# Side-chain recognition between a minibinder and anti-sigma F factor

The target was anti-sigma F factor from Bacillota.

Target sequence: MKTNQINLTFSSIPENVGITRLLIASVGAQLDLPLNDIEELKVAVSEAVSNAIIHGYQNNPHHIVYLDLDISNNTLKIIVTDEGCGIPNIEQAMQPAYSTDPERMGLGFVFMQSFMDELQVESTLEVGTTVTMIKHLKQTPISSH

Starting binder sequence: PPTFEEILKLVAETSLAVDLGRSPAEMEALFARLRRFIRESPHGAYLQFMLDRFQRRYAEVMQ

In silico complex, binder last:
């Protein structure tokens, strides 16, 4: 079973969302994931990085986004961290259809929740936001060893 | 109105088609479907934001 660890830092500019999609595509291919699973991962991670840039840093290009990727114990874990303004009400921000405000972050979190096996969001105002996404990798069924 | 499942599928399909550089005709068909979802979904504002990003990405691919 493959193990891996990748740690990236990059500027909070829109072009770097594309670099993260390229990274996820490469990692997904190395794991022999189905094409649909790779595309779902790319969308989920793209939304997390876009939230850091647009919401966390308010499109200010002079900040840093952190992406940490770990493959161990048959699990893909991806963590996106910003040191931006934080999210004042995480529970409300994660509700897909609750707000009458056209909240762009809400549907982004729905994509992450729908495409990943686990999603954790930790945020503190004026400190930043950490989004942890976990995908459990399929194992060969025991009966087919 | 489109269901969440239909939205998720269309978004993933459109994202893949952009990255593959599918023909302008195929991309317009996907963009037209997405525009219909934008009109019909309570999430139209967010879907419009995604459409704008897809169109920008596709323009870059076709340079």
């Amino acid at each position: 079973m493959k193990t891996n660890q990748i740690n990236l830092t990059f500027s909070s500019i829109p072009e770097n969302v594309g670099i993260t999609r390229l990274l996820i595509a490469s990692v997904g291919a190395q794991l022999d994931l189905p094409l649909n699973d790779i595309e779902e991962l790319k969308v989920a991670v793209s939304e997390a990085v876009s939230n850091a840039i647009i919401h966390g840093y308010q499109n200010n290009p002079h900040h840093i986004v952190y992406l940490d990727l770990d493959i161990s114990n048959n699990t893909l874990k991806i963590i996106v961290t910003d040191e931006g303004c934080g999210i004042p009400n995480i529970e409300q921000a994660m509700q897909p259809a609750y707000s009458t405000d056209p909240e762009r972050m809400g549907l982004g979190f729905v994509f992450m929740q729908s495409f990943m096996d686990e999603l954790q969001v930790e945020s503190t105002l004026e400190v930043g936001t950490t989004v942890t996404m976990i995908k459990h990798l399929k194992q060969t069924p025991i009966s087919s060893h | 109105p489109p269901t969440f499942e239909e939205i998720l599928k269309l978004v993933a399909e459109t994202s893949l088609a952009v990255d593959l550089g599918r023909s302008p005709a195929e991309m317009e068909a996907l963009f037209a479907r997405l525009r219909r979802f934008i009109r019909e979904s309570p999430h139209g504002a967010y879907l419009q934001f995604m459409l704008d990003r897809f169109q920008r990405r596709y323009a870059e691919v076709m340079q």

None of these binders was made or assayed; all structures and binding effects are predictions.

## 1. D19Y

The D19Y mutation caused a large predicted loss against the starting design, the first baseline. In binder helix 1, D19 had formed a salt bridge with target K42 while lying near the like-charged target E39. Tyrosine removed the charge behind both attraction and repulsion. The variant could not be placed reliably, so the importance of the bridge remained an inference.

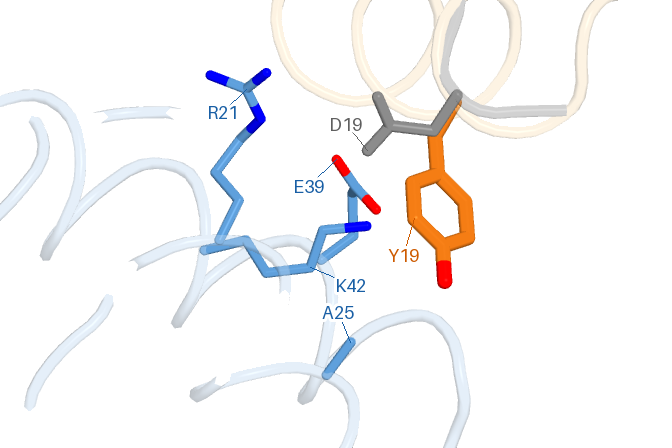
D19Y is overlaid on the baseline pose, with the old side chain gray, the new one orange and target R21, A25, E39 and K42 blue. These views use one predicted model apiece and draw its polar contacts as dashes; the text goes by what most predictions agree on, which may be fewer bonds.

## 2. M50Y

With M50Y, computed binding went down. M50, in binder helix 3, had rested against target F111. A rigid ring with a polar tip may have fitted there less well than flexible methionine, although the new arrangement was uncertain.

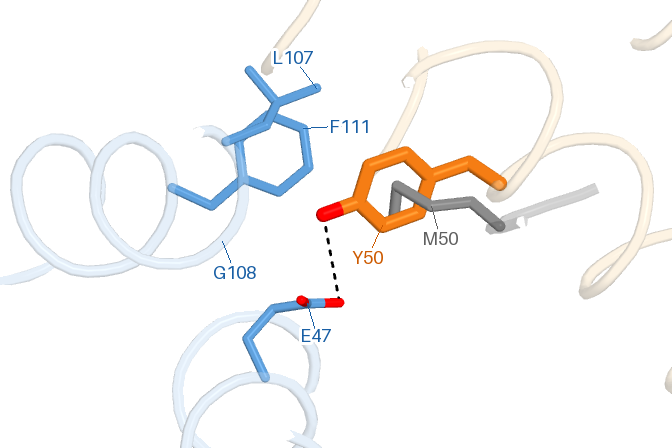
M50Y is shown with target E47, L107, G108 and F111.

## 3. R53H

Predicted affinity fell with R53H. From helix 3, the arginine had made a salt bridge with target E47 and a hydrogen bond to target S50. Histidine, being mostly neutral, was probably a poor partner for nearby target charges, but no dependable structure emerged to confirm this.

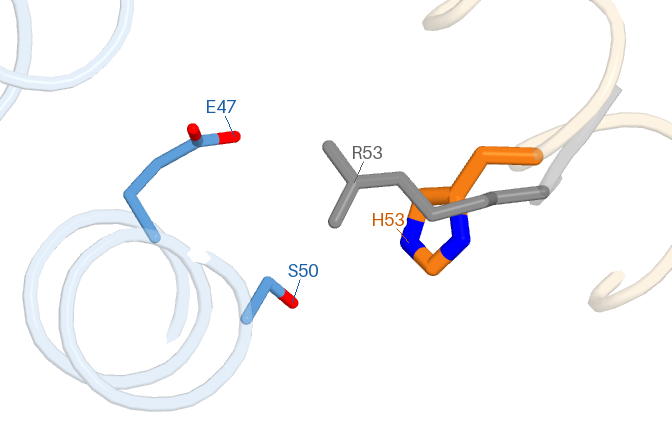
R53H appears beside target E47 and S50.

## 4. Y46S

The predicted effect of Y46S was negative. This helix 3 tyrosine had hydrogen-bonded to target E47 and lain against target R104, L107, G108 and F111. The variant's placement was unresolved, but serine was probably too short to supply both the hydrogen bond and useful packing.

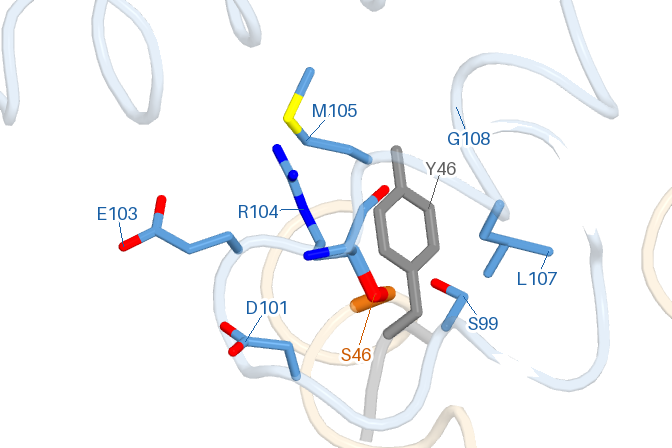
Y46S is shown among target residues including R104, L107 and G108.

## 5. R57Y

R57Y left computed binding about the same and was not kept. Tyrosine preserved this helix 3 position's packing against target R21 and removed a pairing of like charges. Binder S15 gained a hydrogen bond to target R21 and binder A45 met target P102, while binder Y46 lost contact with target F111. These changes may have offset one another.

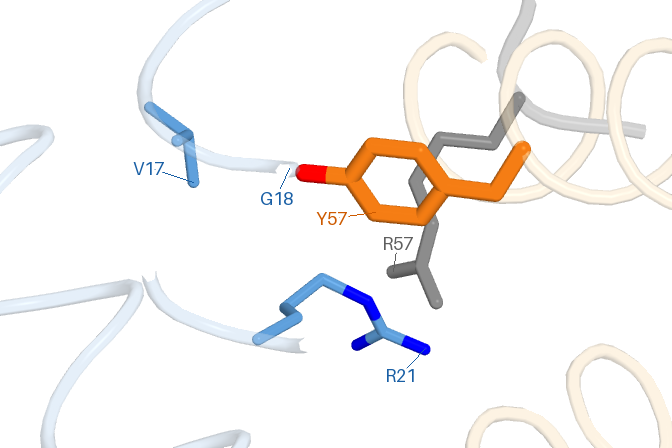
R57Y appears with target V17, G18 and R21.

## 6. M50W

Predicted affinity was essentially unchanged by M50W, and methionine stayed. Tryptophan retained the contact with target F111, extended to target V43 and E47, and hydrogen-bonded to the latter. The added contacts brought no evident benefit, but tolerance of so large a ring suggested that bulk alone did not explain the M50Y result.

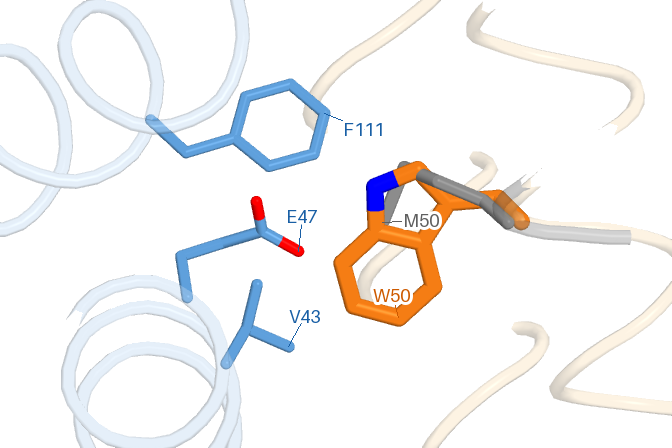
M50W is drawn with target V43, E47 and F111.

## 7. L16P

Computed binding dropped sharply with L16P. In helix 1, L16 had touched target L35 and E39 and made a backbone hydrogen bond to that glutamate. Proline lacks an amide hydrogen and tends to distort a helix when placed well inside it. Such disruption was plausible here, though the modelled complex was too uncertain to show it.

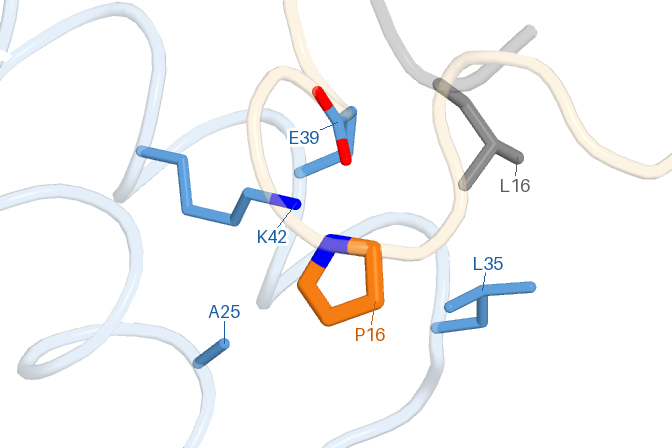
L16P is overlaid on the baseline pose near target A25, L35, E39 and K42.

## 8. Y46H

Y46H produced a predicted gain and became the baseline. Histidine kept the hydrogen bond to target E47 and the contact with target L107, while giving up packing against target R104, G108 and F111. Elsewhere, binder H43 reached target S99 and binder R57 formed a salt bridge with target E39. Taken with Y46S, this suggested that a compact polar ring able to reach the glutamate mattered more than broad coverage.

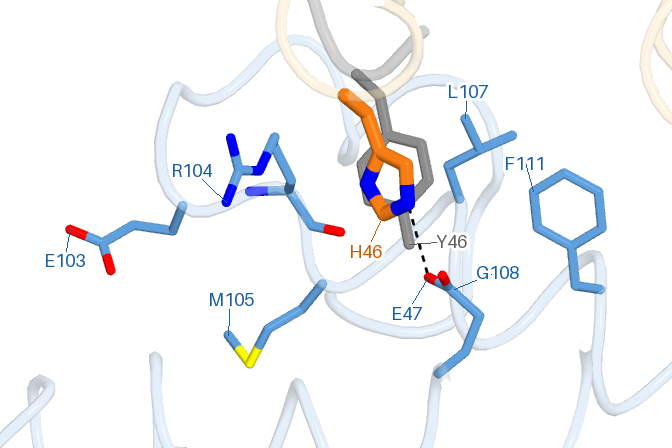
Y46H is shown among target residues including E47, R104, L107 and F111.

## 9. L47F

The predicted effect of L47F was strongly negative. L47, in helix 3, had made a nonpolar contact with target L107. Phenylalanine is also hydrophobic, but its wide, flat ring may not have fitted the same space. No trustworthy binding geometry was available to check this.

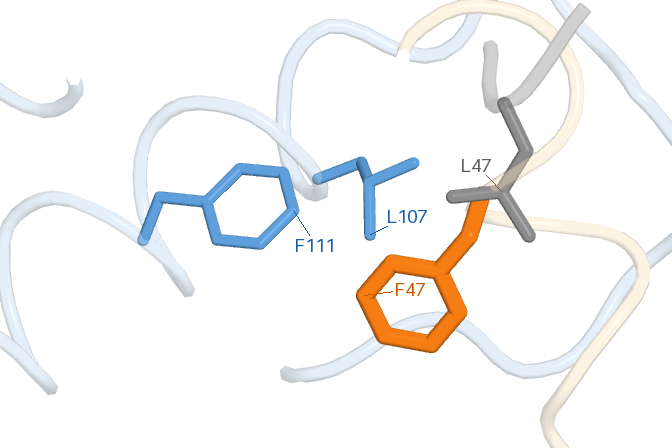
L47F appears beside target L107 and F111.

## 10. L8P

Predicted affinity rose greatly with L8P, which was carried forward to give the baseline L8P+Y46H. Like leucine, proline lay against target F111, S114 and F115. The differences arose elsewhere: binder I7 gained contact with target F111 and binder A12 with target F115, while binder H43 and R57 lost their packing against target S99 and R21, respectively.

Position 8 lay near the start of helix 1, where proline is more easily accommodated than at a site such as 16. Its compact ring may have let neighboring residues settle against the target's aromatic side chains.

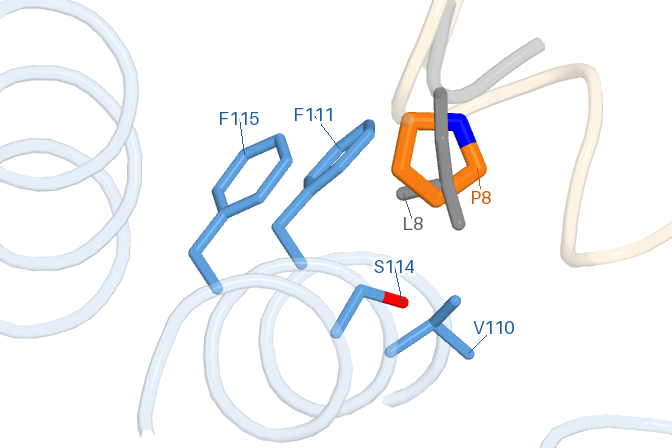
L8P is drawn with target V110, F111, S114 and F115.

## 11. L16Y

L16Y brought a large predicted loss. In this baseline, leucine touched only target E39; tyrosine kept that contact, added a backbone hydrogen bond to it and reached target L35. However, binder S15 lost its packing against target E39, and salt bridges disappeared between binder D19 and target R21 and between binder R57 and target E39. Binder R57 returned to the like-charged target R21. Disturbance of this polar network may have outweighed the local additions.

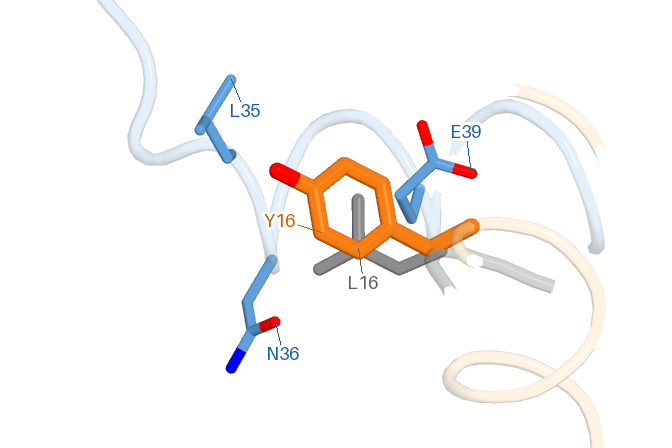
L16Y is shown with target L35, N36 and E39.

## 12. F4L

F4L had a roughly neutral predicted effect and was not adopted. From the loop before helix 1, phenylalanine had contacted target P96, A97, L107 and V110, of which leucine retained only P96. The wider reach of the ring apparently contributed little.

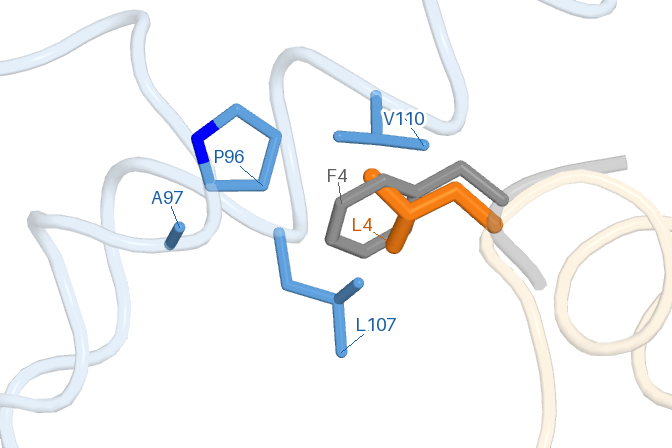
F4L appears with target P96, A97, L107 and V110.

## 13. M50K

With M50K, computed binding went down steeply. Methionine had still been resting on target F111, and the lysine variant could not be positioned with confidence. The likely cost was placing a charge, which prefers water, against a nonpolar surface.

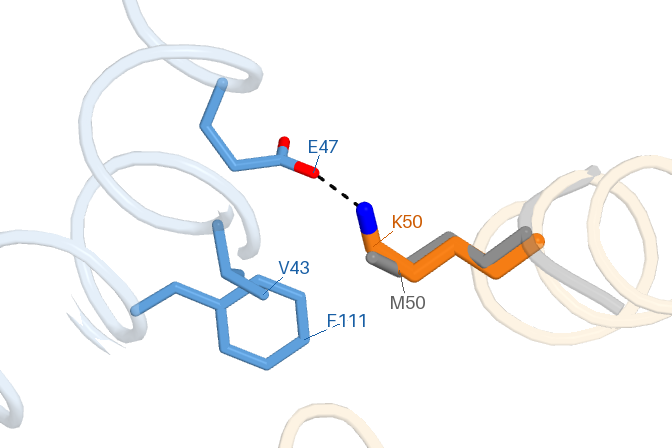
M50K is drawn with target V43, E47 and F111.

## 14. R53D

Computed binding went up with R53D, making L8P+Y46H+R53D the baseline. By this stage, R53 had only its hydrogen bond to target S50. Aspartate exchanged this for a salt bridge with target R21, a pairing unavailable to the histidine tried earlier.

Binder D19 and R57 lost their salt bridges to target R21 and E39, respectively. Packing appeared between binder D19 and target E39, binder H46 and target R104, and binder R57 and target R21. The new ion pair plausibly drove the improvement, though it came with this wider rearrangement.

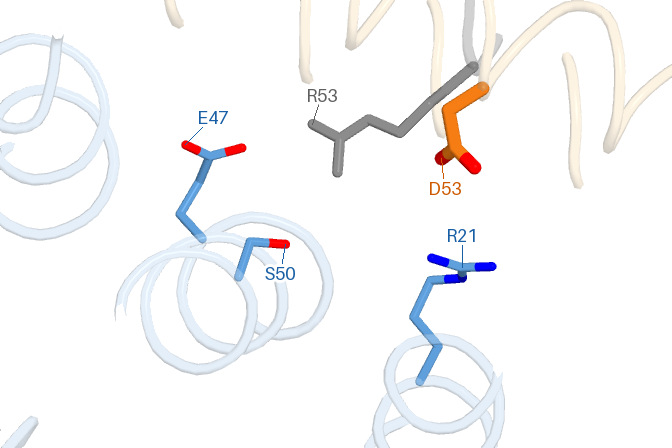
R53D is shown beside target R21, E47 and S50.

## 15. P8L

P8L, which restored the starting residue, made predicted affinity fall sharply, so proline stayed. Leucine still touched target F111, S114 and F115, and binder H43 regained target S99. However, binder I7 and A12 lost their contacts with target F111 and F115. This mirrored variant 10 and supported the inference that proline acted through its neighbors.

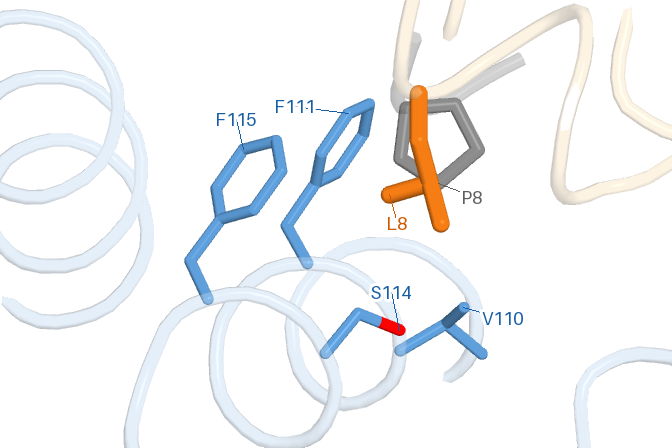
P8L appears with target V110, F111, S114 and F115.

## 16. L47I

A large predicted loss followed L47I. Isoleucine contacted target L107 as leucine had, and the only contact lost was the packing of binder D19 against target E39. The contacts did not explain so large an effect. Together with L47F, the result suggested a strict requirement for side-chain shape.

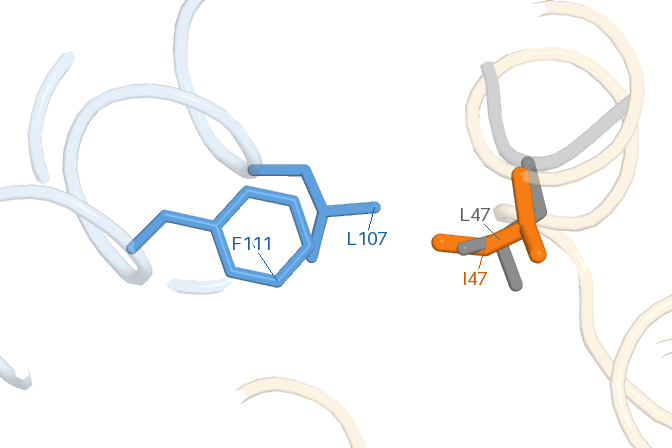
L47I is drawn beside target L107 and F111.

## The final design and what the predictions favored

The best design was L8P+Y46H+R53D, with a confidently modelled interface and a large predicted gain over the start.

Final binder sequence: PPTFEEIPKLVAETSLAVDLGRSPAEMEALFARLRRFIRESPHGAHLQFMLDDFQRRYAEVMQ

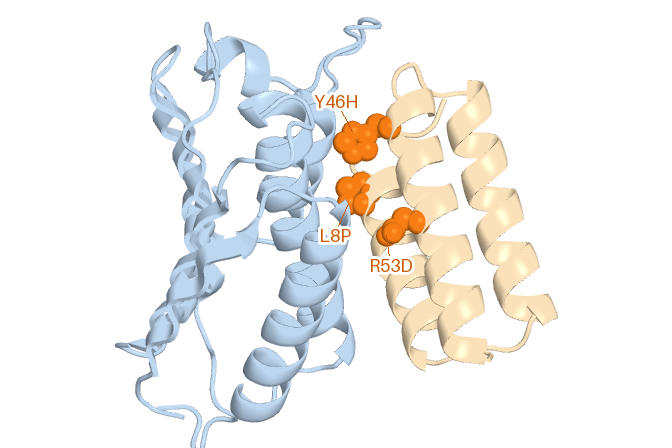
The final complex shows the target in pale blue and the binder in pale orange, with the side chains changed by L8P+Y46H+R53D as orange spheres.

The predictions favored closely fitted nonpolar side chains over target L107, F111 and F115. On binder helix 1, this meant proline at position 8, supported by I7, V11 and A12. On helix 3, it meant leucine at 47 and methionine or tryptophan at 50.

Around that patch, they favored matched polar partners: histidine at binder position 46 for target E47, aspartate at 53 for target R21, and aspartate at 19 for target K42. Binder S15 and L16 engaged target E39. Binder positions 4 and 57 were more permissive, accepting leucine and tyrosine, respectively.

The binder changes to avoid, by these predictions, were leucine at 8, proline or tyrosine at 16, tyrosine at 19, serine at 46, phenylalanine or isoleucine at 47, lysine or tyrosine at 50, and histidine at 53. Side-chain shape, charge pairing and effects on neighbors appeared to matter more than simply covering more of the target.